Researcher: The target is a UbiE/COQ5 family methyltransferase from Clostridiaceae.

Target sequence: MNQREFFNRLAPIWDQITKHDEGKINKILNLIDIKENLNILDVGCGTGILESFLLKYNPKSITAVDISEKMIEVAKSKYQNPKIIFLAQDIMEHKGIYDLIIIYSAYPHFYDKEALIKHLSNMLTNGGKLVVAHSDSREKINSVHSRHEEVKEDRLPPAIETANLFSKYLYVDLLVDNEEIYIVSGRK

Starting minibinder: EVEEEEEELLSSVKDPKERKAMKKLIKQFRKHGRLLVIFDSKGKYAADFRNDGGKLSATIISSHQ

The two are predicted to dock like this:
Amino acid sequence: MNQREFFNRLAPIWDQITKHDEGKINKILNLIDIKENLNILDVGCGTGILESFLLKYNPKSITAVDISEKMIEVAKSKYQNPKIIFLAQDIMEHKGIYDLIIIYSAYPHFYDKEALIKHLSNMLTNGGKLVVAHSDSREKINSVHSRHEEVKEDRLPPAIETANLFSKYLYVDLLVDNEEIYIVSGRK
Amino acid sequence: EVEEEEEELLSSVKDPKERKAMKKLIKQFRKHGRLLVIFDSKGKYAADFRNDGGKLSATIISSHQ
Repeated sequence: MNQREFFNRLAPIWDQITKHDEGKINKILNLIDIKENLNILDVGCGTGILESFLLKYNPKSITAVDISEKMIEVAKSKYQNPKIIFLAQDIMEHKGIYDLIIIYSAYPHFYDKEALIKHLSNMLTNGGKLVVAHSDSREKINSVHSRHEEVKEDRLPPAIETANLFSKYLYVDLLVDNEEIYIVSGRK
Repeated sequence: EVEEEEEELLSSVKDPKERKAMKKLIKQFRKHGRLLVIFDSKGKYAADFRNDGGKLSATIISSHQ
């Protein structure tokens, strides 16, 4: 069973079985210093956990992409805001221009991380920012994944390793890999 | 003086492979403007490296007494 099929199966109960610490989400968004009037891409958006937090920054637009049609279906049911567009699409087929691209709580599930970073960096405006973030420690995330056959190989690498990949296409300006949160941010 | 703050950050990284990667990132701030690293879960210890038009600076932030 592939990633798309696995998450399609979980989508109806996803919000019941996943919990996100809103305080940690807000801490992450403060640390990456989000400006107003940005065109934002949410990569691997799932059922739309991040969109309500992003709206507080008065974005120009939010495009939220996930390969799981069922995740997108749930996300659309939760949001009636013209600034947000949800797309069921393979991110590697997506095209656009964005001031901020965020991969929140999804990065371990991408197989070819270098190809992903290269693709996303090409969609950034000058001075635009790419962010990988999680509101839990790397160790906790990898522990949760190890308990499920479908995702046990989907590991969150040390943030310094992710930063090393970023540095091929961007310059890294933020690195956090501690007991609470995980962030790597880079600018074009 | 920036070299002192760089050495302090590097000394806090125990794993040799991670230390080598961190040294490479620190080298980049000299060319690319800024690097902020946060070490503990409460954010009490951070290193903020800046290059403002060629003027290099570094601040180690600690609220622990």

Modeller: Every structure and binding outcome here is a computed prediction, not a measurement.

Researcher: The first trial is Lys24Glu/Leu25Ile, in the binder's second helix. Lys24 grazes target Asn164, and Leu25 rests on target Ile160, Ala163 and Val172. Tell me if this compromises binding.

Modeller: No, predicted binding is intact, and the parent sequence stays. Ile25 keeps the same partners, as suits a similar hydrophobic residue. Glu24 has no stable contact, but there was little to lose.

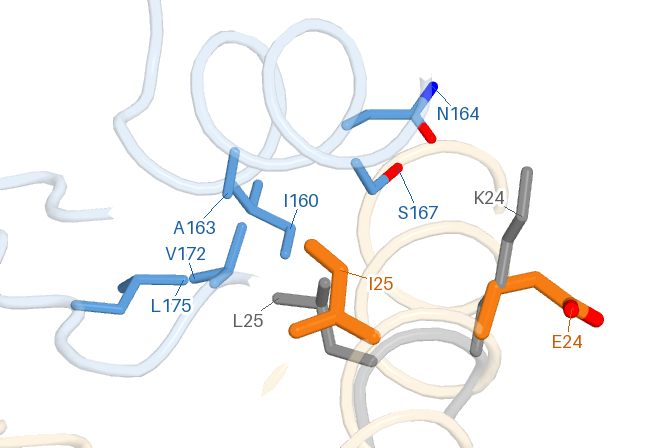
Lys24Glu/Leu25Ile near target Ile160, Asn164 and Val172, with old side chains gray, new ones orange and target residues blue. In every panel, a dashed line is a polar contact in that particular model; a bond that most other predictions lack is treated as absent in the text.

Researcher: Glu18 and Ala21, on that helix, both touch target Ile160. Indicate whether Glu18Asn/Ala21Lys raises, lowers, or preserves binding.

Modeller: It is predicted to preserve it, and is not adopted. Both replacements still meet Ile160, and Lys21 also reaches target Asn164. This patch apparently tolerates polar side chains.

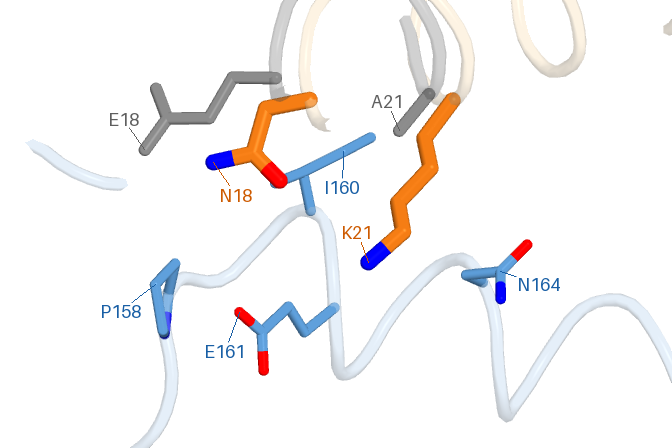
Glu18Asn/Ala21Lys near target Ile160, Glu161 and Asn164.

Researcher: Ala21Gly/Leu25Ile changes two residues lying against target Ile160. Does it weaken or strengthen binding?

Modeller: Neither; modelled binding is steady, so the parent sequence remains. Gly21 only brushes the target, while Ile25 keeps its partners and adds target Asn164. Either alanine's methyl matters little or Ile25 compensates.

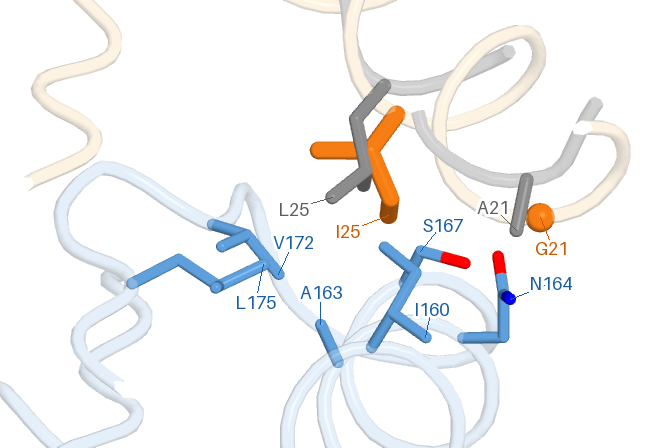
Ala21Gly/Leu25Ile near target Ile160, Asn164 and Val172.

Researcher: Next is Lys24Tyr/Arg34Phe/Leu35Ile/Asp40Gln. Lys24 grazes target Asn164. On the binder's first strand, Leu35 sits against target Val172 and Asp173, which Arg34 skims. Loop residue Asp40 has a backbone hydrogen bond with target Asn178. Is this a gain in affinity?

Modeller: No, predicted affinity falls sharply, and the edits are dropped. The binder cannot be placed reliably, so contacts offer no explanation. Branched isoleucine might fit poorly at 35, but no edit is isolated.

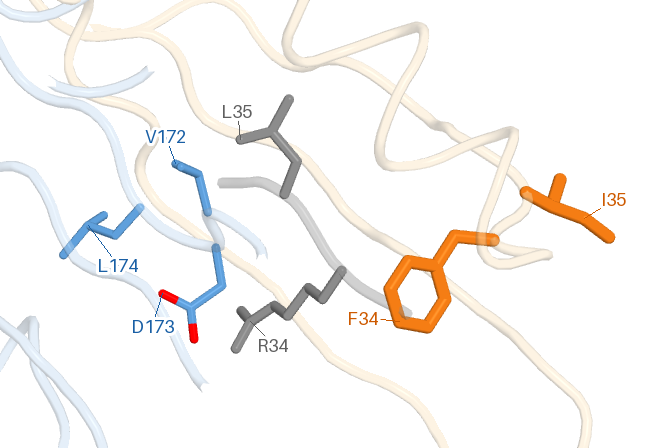
Arg34Phe/Leu35Ile overlaid on the parent pose, near target Val172, Asp173 and Leu174.

Researcher: Leu35Asn/Val37Leu/Ile38Tyr/Asp40Asn revisits two of those positions. Val37 brushes target Leu175, while Ile38 bonds to that residue's backbone and contacts target Leu31 and Val176. Does this leave binding intact?

Modeller: No, it severely impairs predicted binding and is discarded, with no dependable pose. Polar asparagine could spoil hydrophobic packing at 35, or tyrosine could crowd the strand pairing, though the four effects are inseparable.

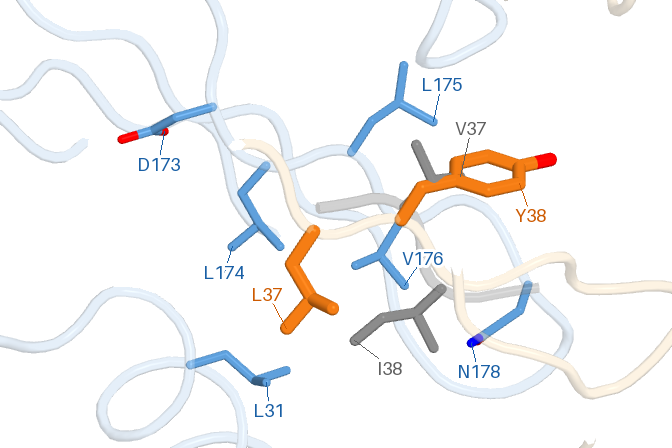
Val37Leu/Ile38Tyr overlaid on the parent pose, near target Leu31, Leu175 and Val176.

Researcher: Binder Ala21 touches target Ile160, and loop residue Phe39 just reaches target Asn178. Tell me if Ala21Ile/Phe39Leu compromises binding.

Modeller: It doesn't; it strengthens predicted binding and becomes the parent sequence. Ile21 spans target Ile160 and Asn164, and Leu39 skims target Asp177 and Asn178. Binder Ile38 gains a backbone hydrogen bond with Asp177, and Lys24 bonds to target Ser167, although Leu25 leaves Ile160 and Glu18 nears the target's like-charged Glu161. Fuller packing and longer strand pairing may explain the gain, but neither edit alone can be credited.

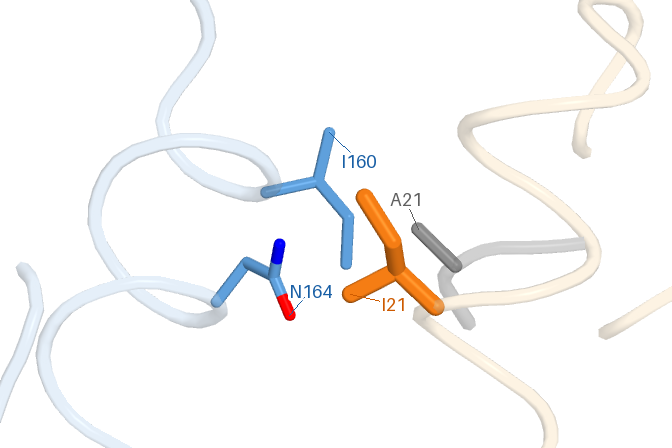
Ala21Ile beside target Ile160 and Asn164.

Researcher: His32, in the binder's second helix, lies against target Tyr171 and has a backbone hydrogen bond with target Arg187. Val37 now presses on target Leu175. Indicate whether His32Leu/Val37Ile raises, lowers, or preserves binding.

Modeller: It lowers it in the prediction and is not kept. Leu32 meets target Tyr171 and Asp173 without the Arg187 bond, and Ile37 only grazes Leu175. These losses may outweigh binder Gln28's new contact with Tyr171.

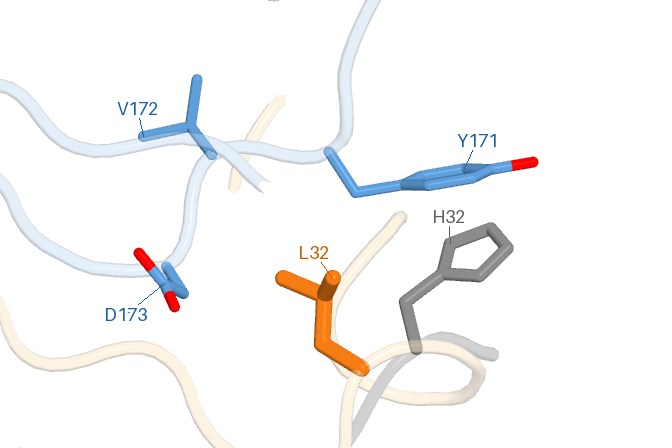
His32Leu beside target Tyr171, Val172 and Asp173.

Researcher: Binder Leu25 and Leu35 both cover target Val172, with Leu35 also meeting Asp173. Does Leu25Glu/Leu35Phe weaken or strengthen binding?

Modeller: It greatly weakens computed binding, so the parent sequence stands. No trustworthy pose emerges. Burying a charge against valine is plausibly costly, and phenylalanine may be too bulky.

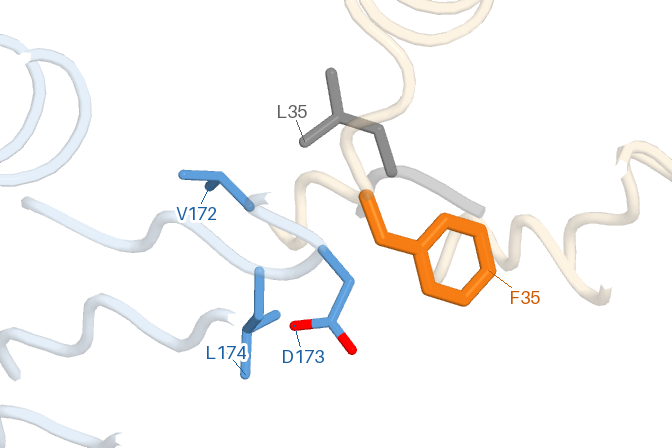
Leu35Phe near target Val172, Asp173 and Leu174.

Researcher: Now Leu25Lys/Gln28Arg/Arg34Lys/Asp40Asn. Leu25 rests on target Val172. The others touch the target lightly: Gln28 at Ser167, Tyr171 and Val172, Arg34 at Val172 and Asp173, and Asp40 at Asn178. Is this a gain in affinity?

Modeller: No, expected affinity drops steeply, and the set is rejected. The binder's placement is uncertain. A charge at 25 is again a suspect, though again it comes with other edits.

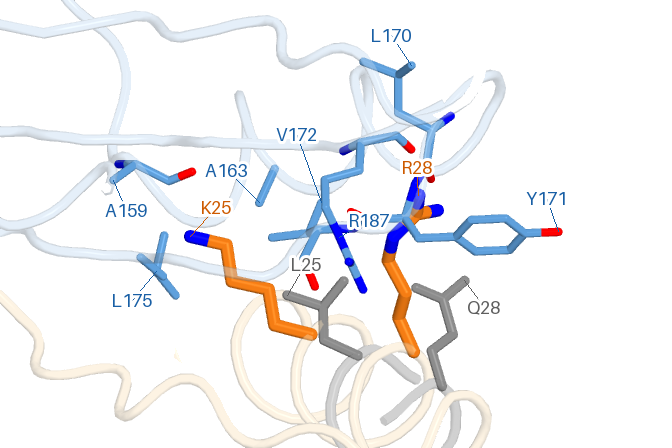
Leu25Lys/Gln28Arg overlaid on the parent pose, near target Ala163, Tyr171 and Val172.

Researcher: Binder Leu36 pairs its backbone with target Asp173 and Leu175 and leans on Leu174, while Asp40 grazes target Asn178. Does Leu36Phe/Asp40Tyr leave binding intact?

Modeller: Yes, predicted binding is essentially untouched, and the parent sequence stays. Phe36 keeps those contacts. Tyr40 bonds backbone to backbone with target Asp177 and lies against Asn178 and Glu179, but binder Ser41 loses its Glu179 packing, perhaps offsetting that.

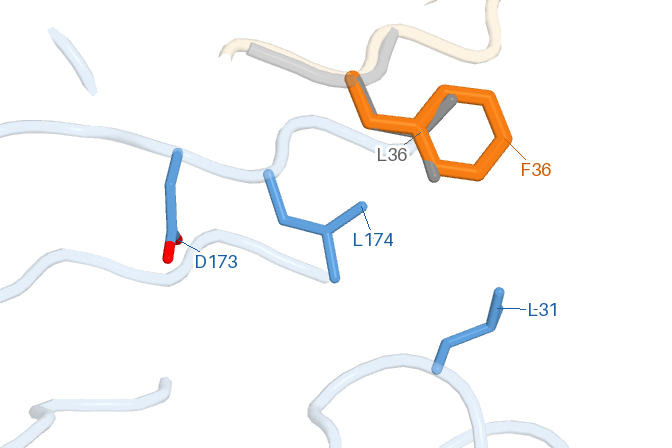
Leu36Phe beside target Leu31, Asp173 and Leu174.

Researcher: In Glu5Val/Ser12Ala/Leu36Lys/His64Asn, only the strand-pairing Leu36 starts with stable target contacts. Tell me if this compromises binding.

Modeller: It doesn't; modelled binding strengthens, and all four edits carry forward. Lys36 retains the backbone bonds and the contact with target Leu174, as phenylalanine did, suggesting that backbone matters most here. The other three stay off the interface. Binder Ser41 trades packing against target Glu179 for a backbone hydrogen bond. Which edit helps is unresolved.

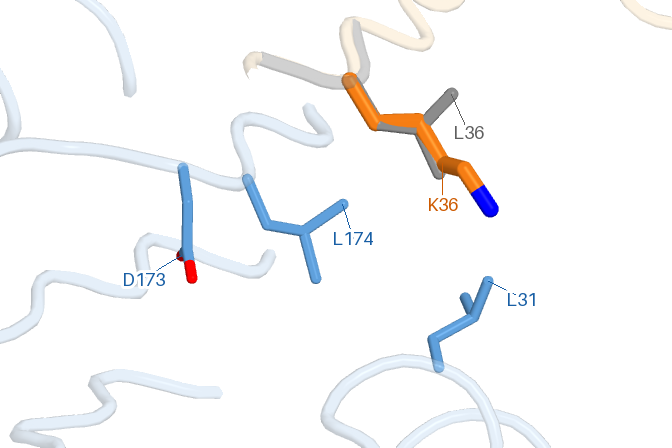
Leu36Lys beside target Leu31, Asp173 and Leu174.

Researcher: Glu8 and Leu9, in the binder's first helix, make no lasting target contact. Indicate whether Glu8Lys/Leu9Ile raises, lowers, or preserves binding.

Modeller: It raises predicted binding, giving a new parent sequence. Neither replacement engages the target, though binder Ser41 regains its packing against target Glu179. The effect may be indirect, through the binder's own fold.

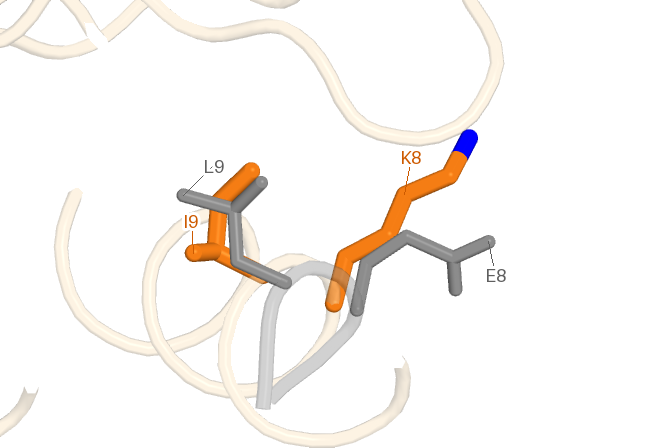
Glu8Lys/Leu9Ile, with no target residue near enough to draw.

Researcher: Binder Glu1 is off the interface, and His32 leans on target Tyr171. Does Glu1Ser/His32Asn weaken or strengthen binding?

Modeller: Neither; computed binding is steady, and the pair is not adopted. Ser1 stays free and Asn32 still meets Tyr171, so that contact seems not to require a ring.

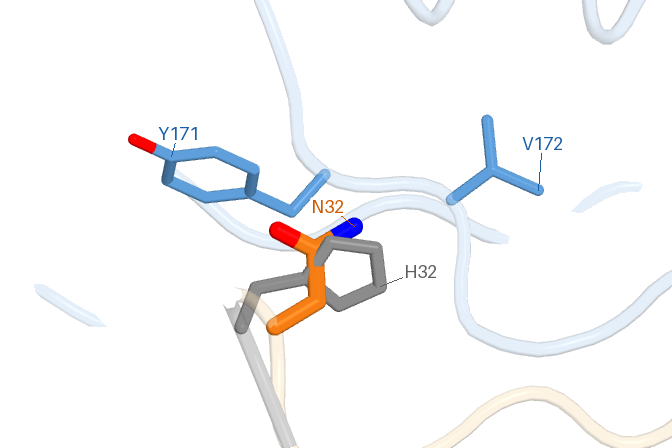
His32Asn beside target Tyr171 and Val172.

Researcher: Ile9Val/His32Asn repeats that edit beside target Tyr171 and shortens the binder's noncontacting Ile9. Is this a gain in affinity?

Modeller: No, it reduces predicted affinity and is dropped. Asn32 keeps Tyr171, and Val9 has no stable target partner. Since Asn32 was tolerated before, Val9 is the likelier cause, perhaps by loosening the binder's internal packing.

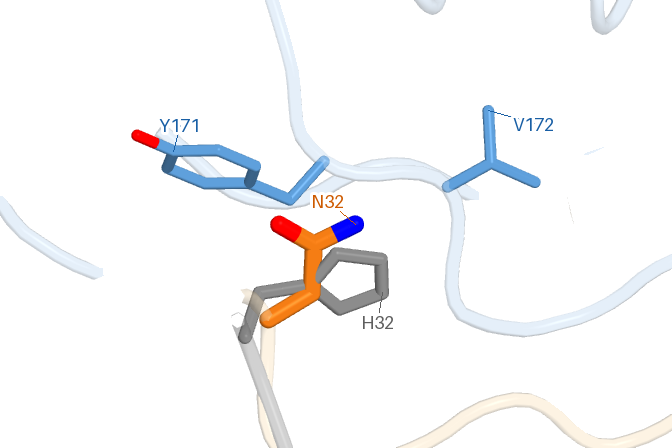
His32Asn with target Tyr171 and Val172.

Researcher: Consider Glu18Lys/Ile21Leu/Ser41Arg/Gln65Ser. Glu18 touches target Ile160 near Glu161, and Ile21 spans target Ile160 and Asn164. Ser41 hydrogen-bonds to target Glu179 and contacts it and Glu180, while Gln65 skims target Lys27 and Glu180. Does this leave binding intact?

Modeller: Yes, it is essentially untouched in the prediction, so the parent sequence holds. Lys18 meets target Pro158 and Ile160 without the like-charge pairing, Leu21 keeps both partners, Arg41 forms a salt bridge with Glu180, and Ser65 disengages. Binder Met22 and Leu25 add contacts with target Leu175 and Ile160, respectively. Better charge matching brings no net gain, possibly because water screens these charges and Arg41 gives up a hydrogen bond to Glu179.

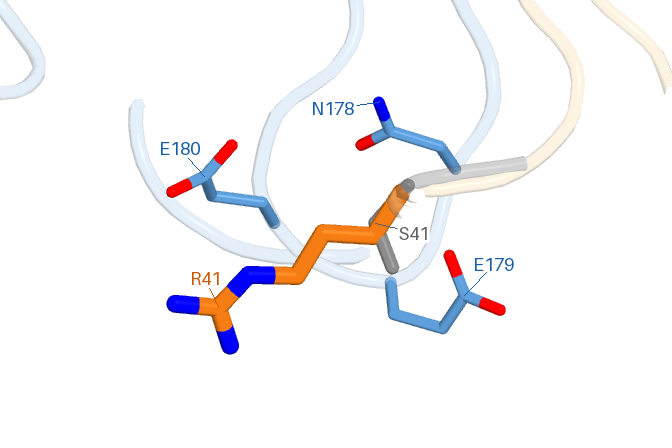
Ser41Arg beside target Asn178, Glu179 and Glu180.

Researcher: Binder His32 rests on target Tyr171, and loop residue Ile61 has no stable target contact. Tell me if His32Asn/Ile61Leu compromises binding.

Modeller: No, predicted binding is intact, and the parent sequence stays. Asn32 keeps Tyr171 and adds a backbone hydrogen bond with target Arg187, while Leu61 remains off the interface. Binder Val13 reaches target Ile160, but Ser41 loses packing against target Glu179, so the changes may cancel.

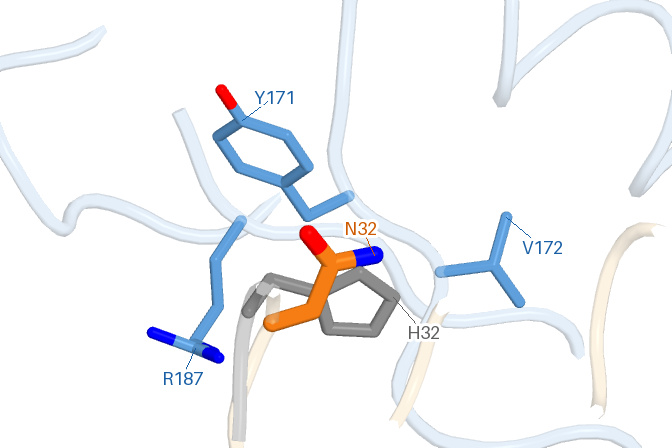
His32Asn beside target Tyr171, Val172 and Arg187.

Researcher: Which design is best overall?

Modeller: The one carrying Glu5Val/Glu8Lys/Leu9Ile/Ser12Ala/Ala21Ile/Leu36Lys/Phe39Leu/His64Asn. Its predicted binding is far better than the starting design's, and its interface is confidently modelled.

Final sequence: EVEEVEEKILSAVKDPKERKIMKKLIKQFRKHGRLKVILDSKGKYAADFRNDGGKLSATIISSNQ

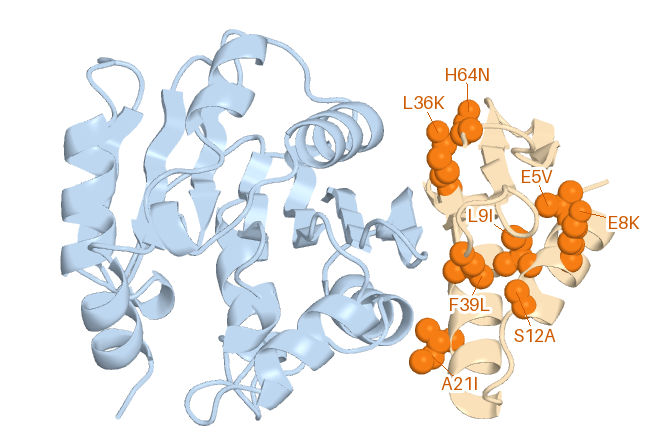
The final complex, with the target pale blue, the binder pale orange and side chains that differ from the start as orange spheres.

Researcher: What does this target want from a binder?

Modeller: The predictions favor a strand whose backbone, at binder positions 36 and 38, pairs with target Asp173, Leu175 and Asp177. Position 36 accepts leucine, phenylalanine or lysine, while Ile38 covers target Val176. They also favor hydrophobic packing alongside: Ile21 and Met22 on target Ile160, and Leu25 and Leu35 on target Val172. At the edges, histidine or asparagine at 32 suits target Tyr171, and serine or arginine at 41 suits target Glu179 and Glu180.

They argue against a charge at 25, replacing Leu35, or tyrosine at 38, though each warning comes from combined edits. His32Leu/Val37Ile is also disfavored, and Ile9 seems worth keeping even though it lies off the interface.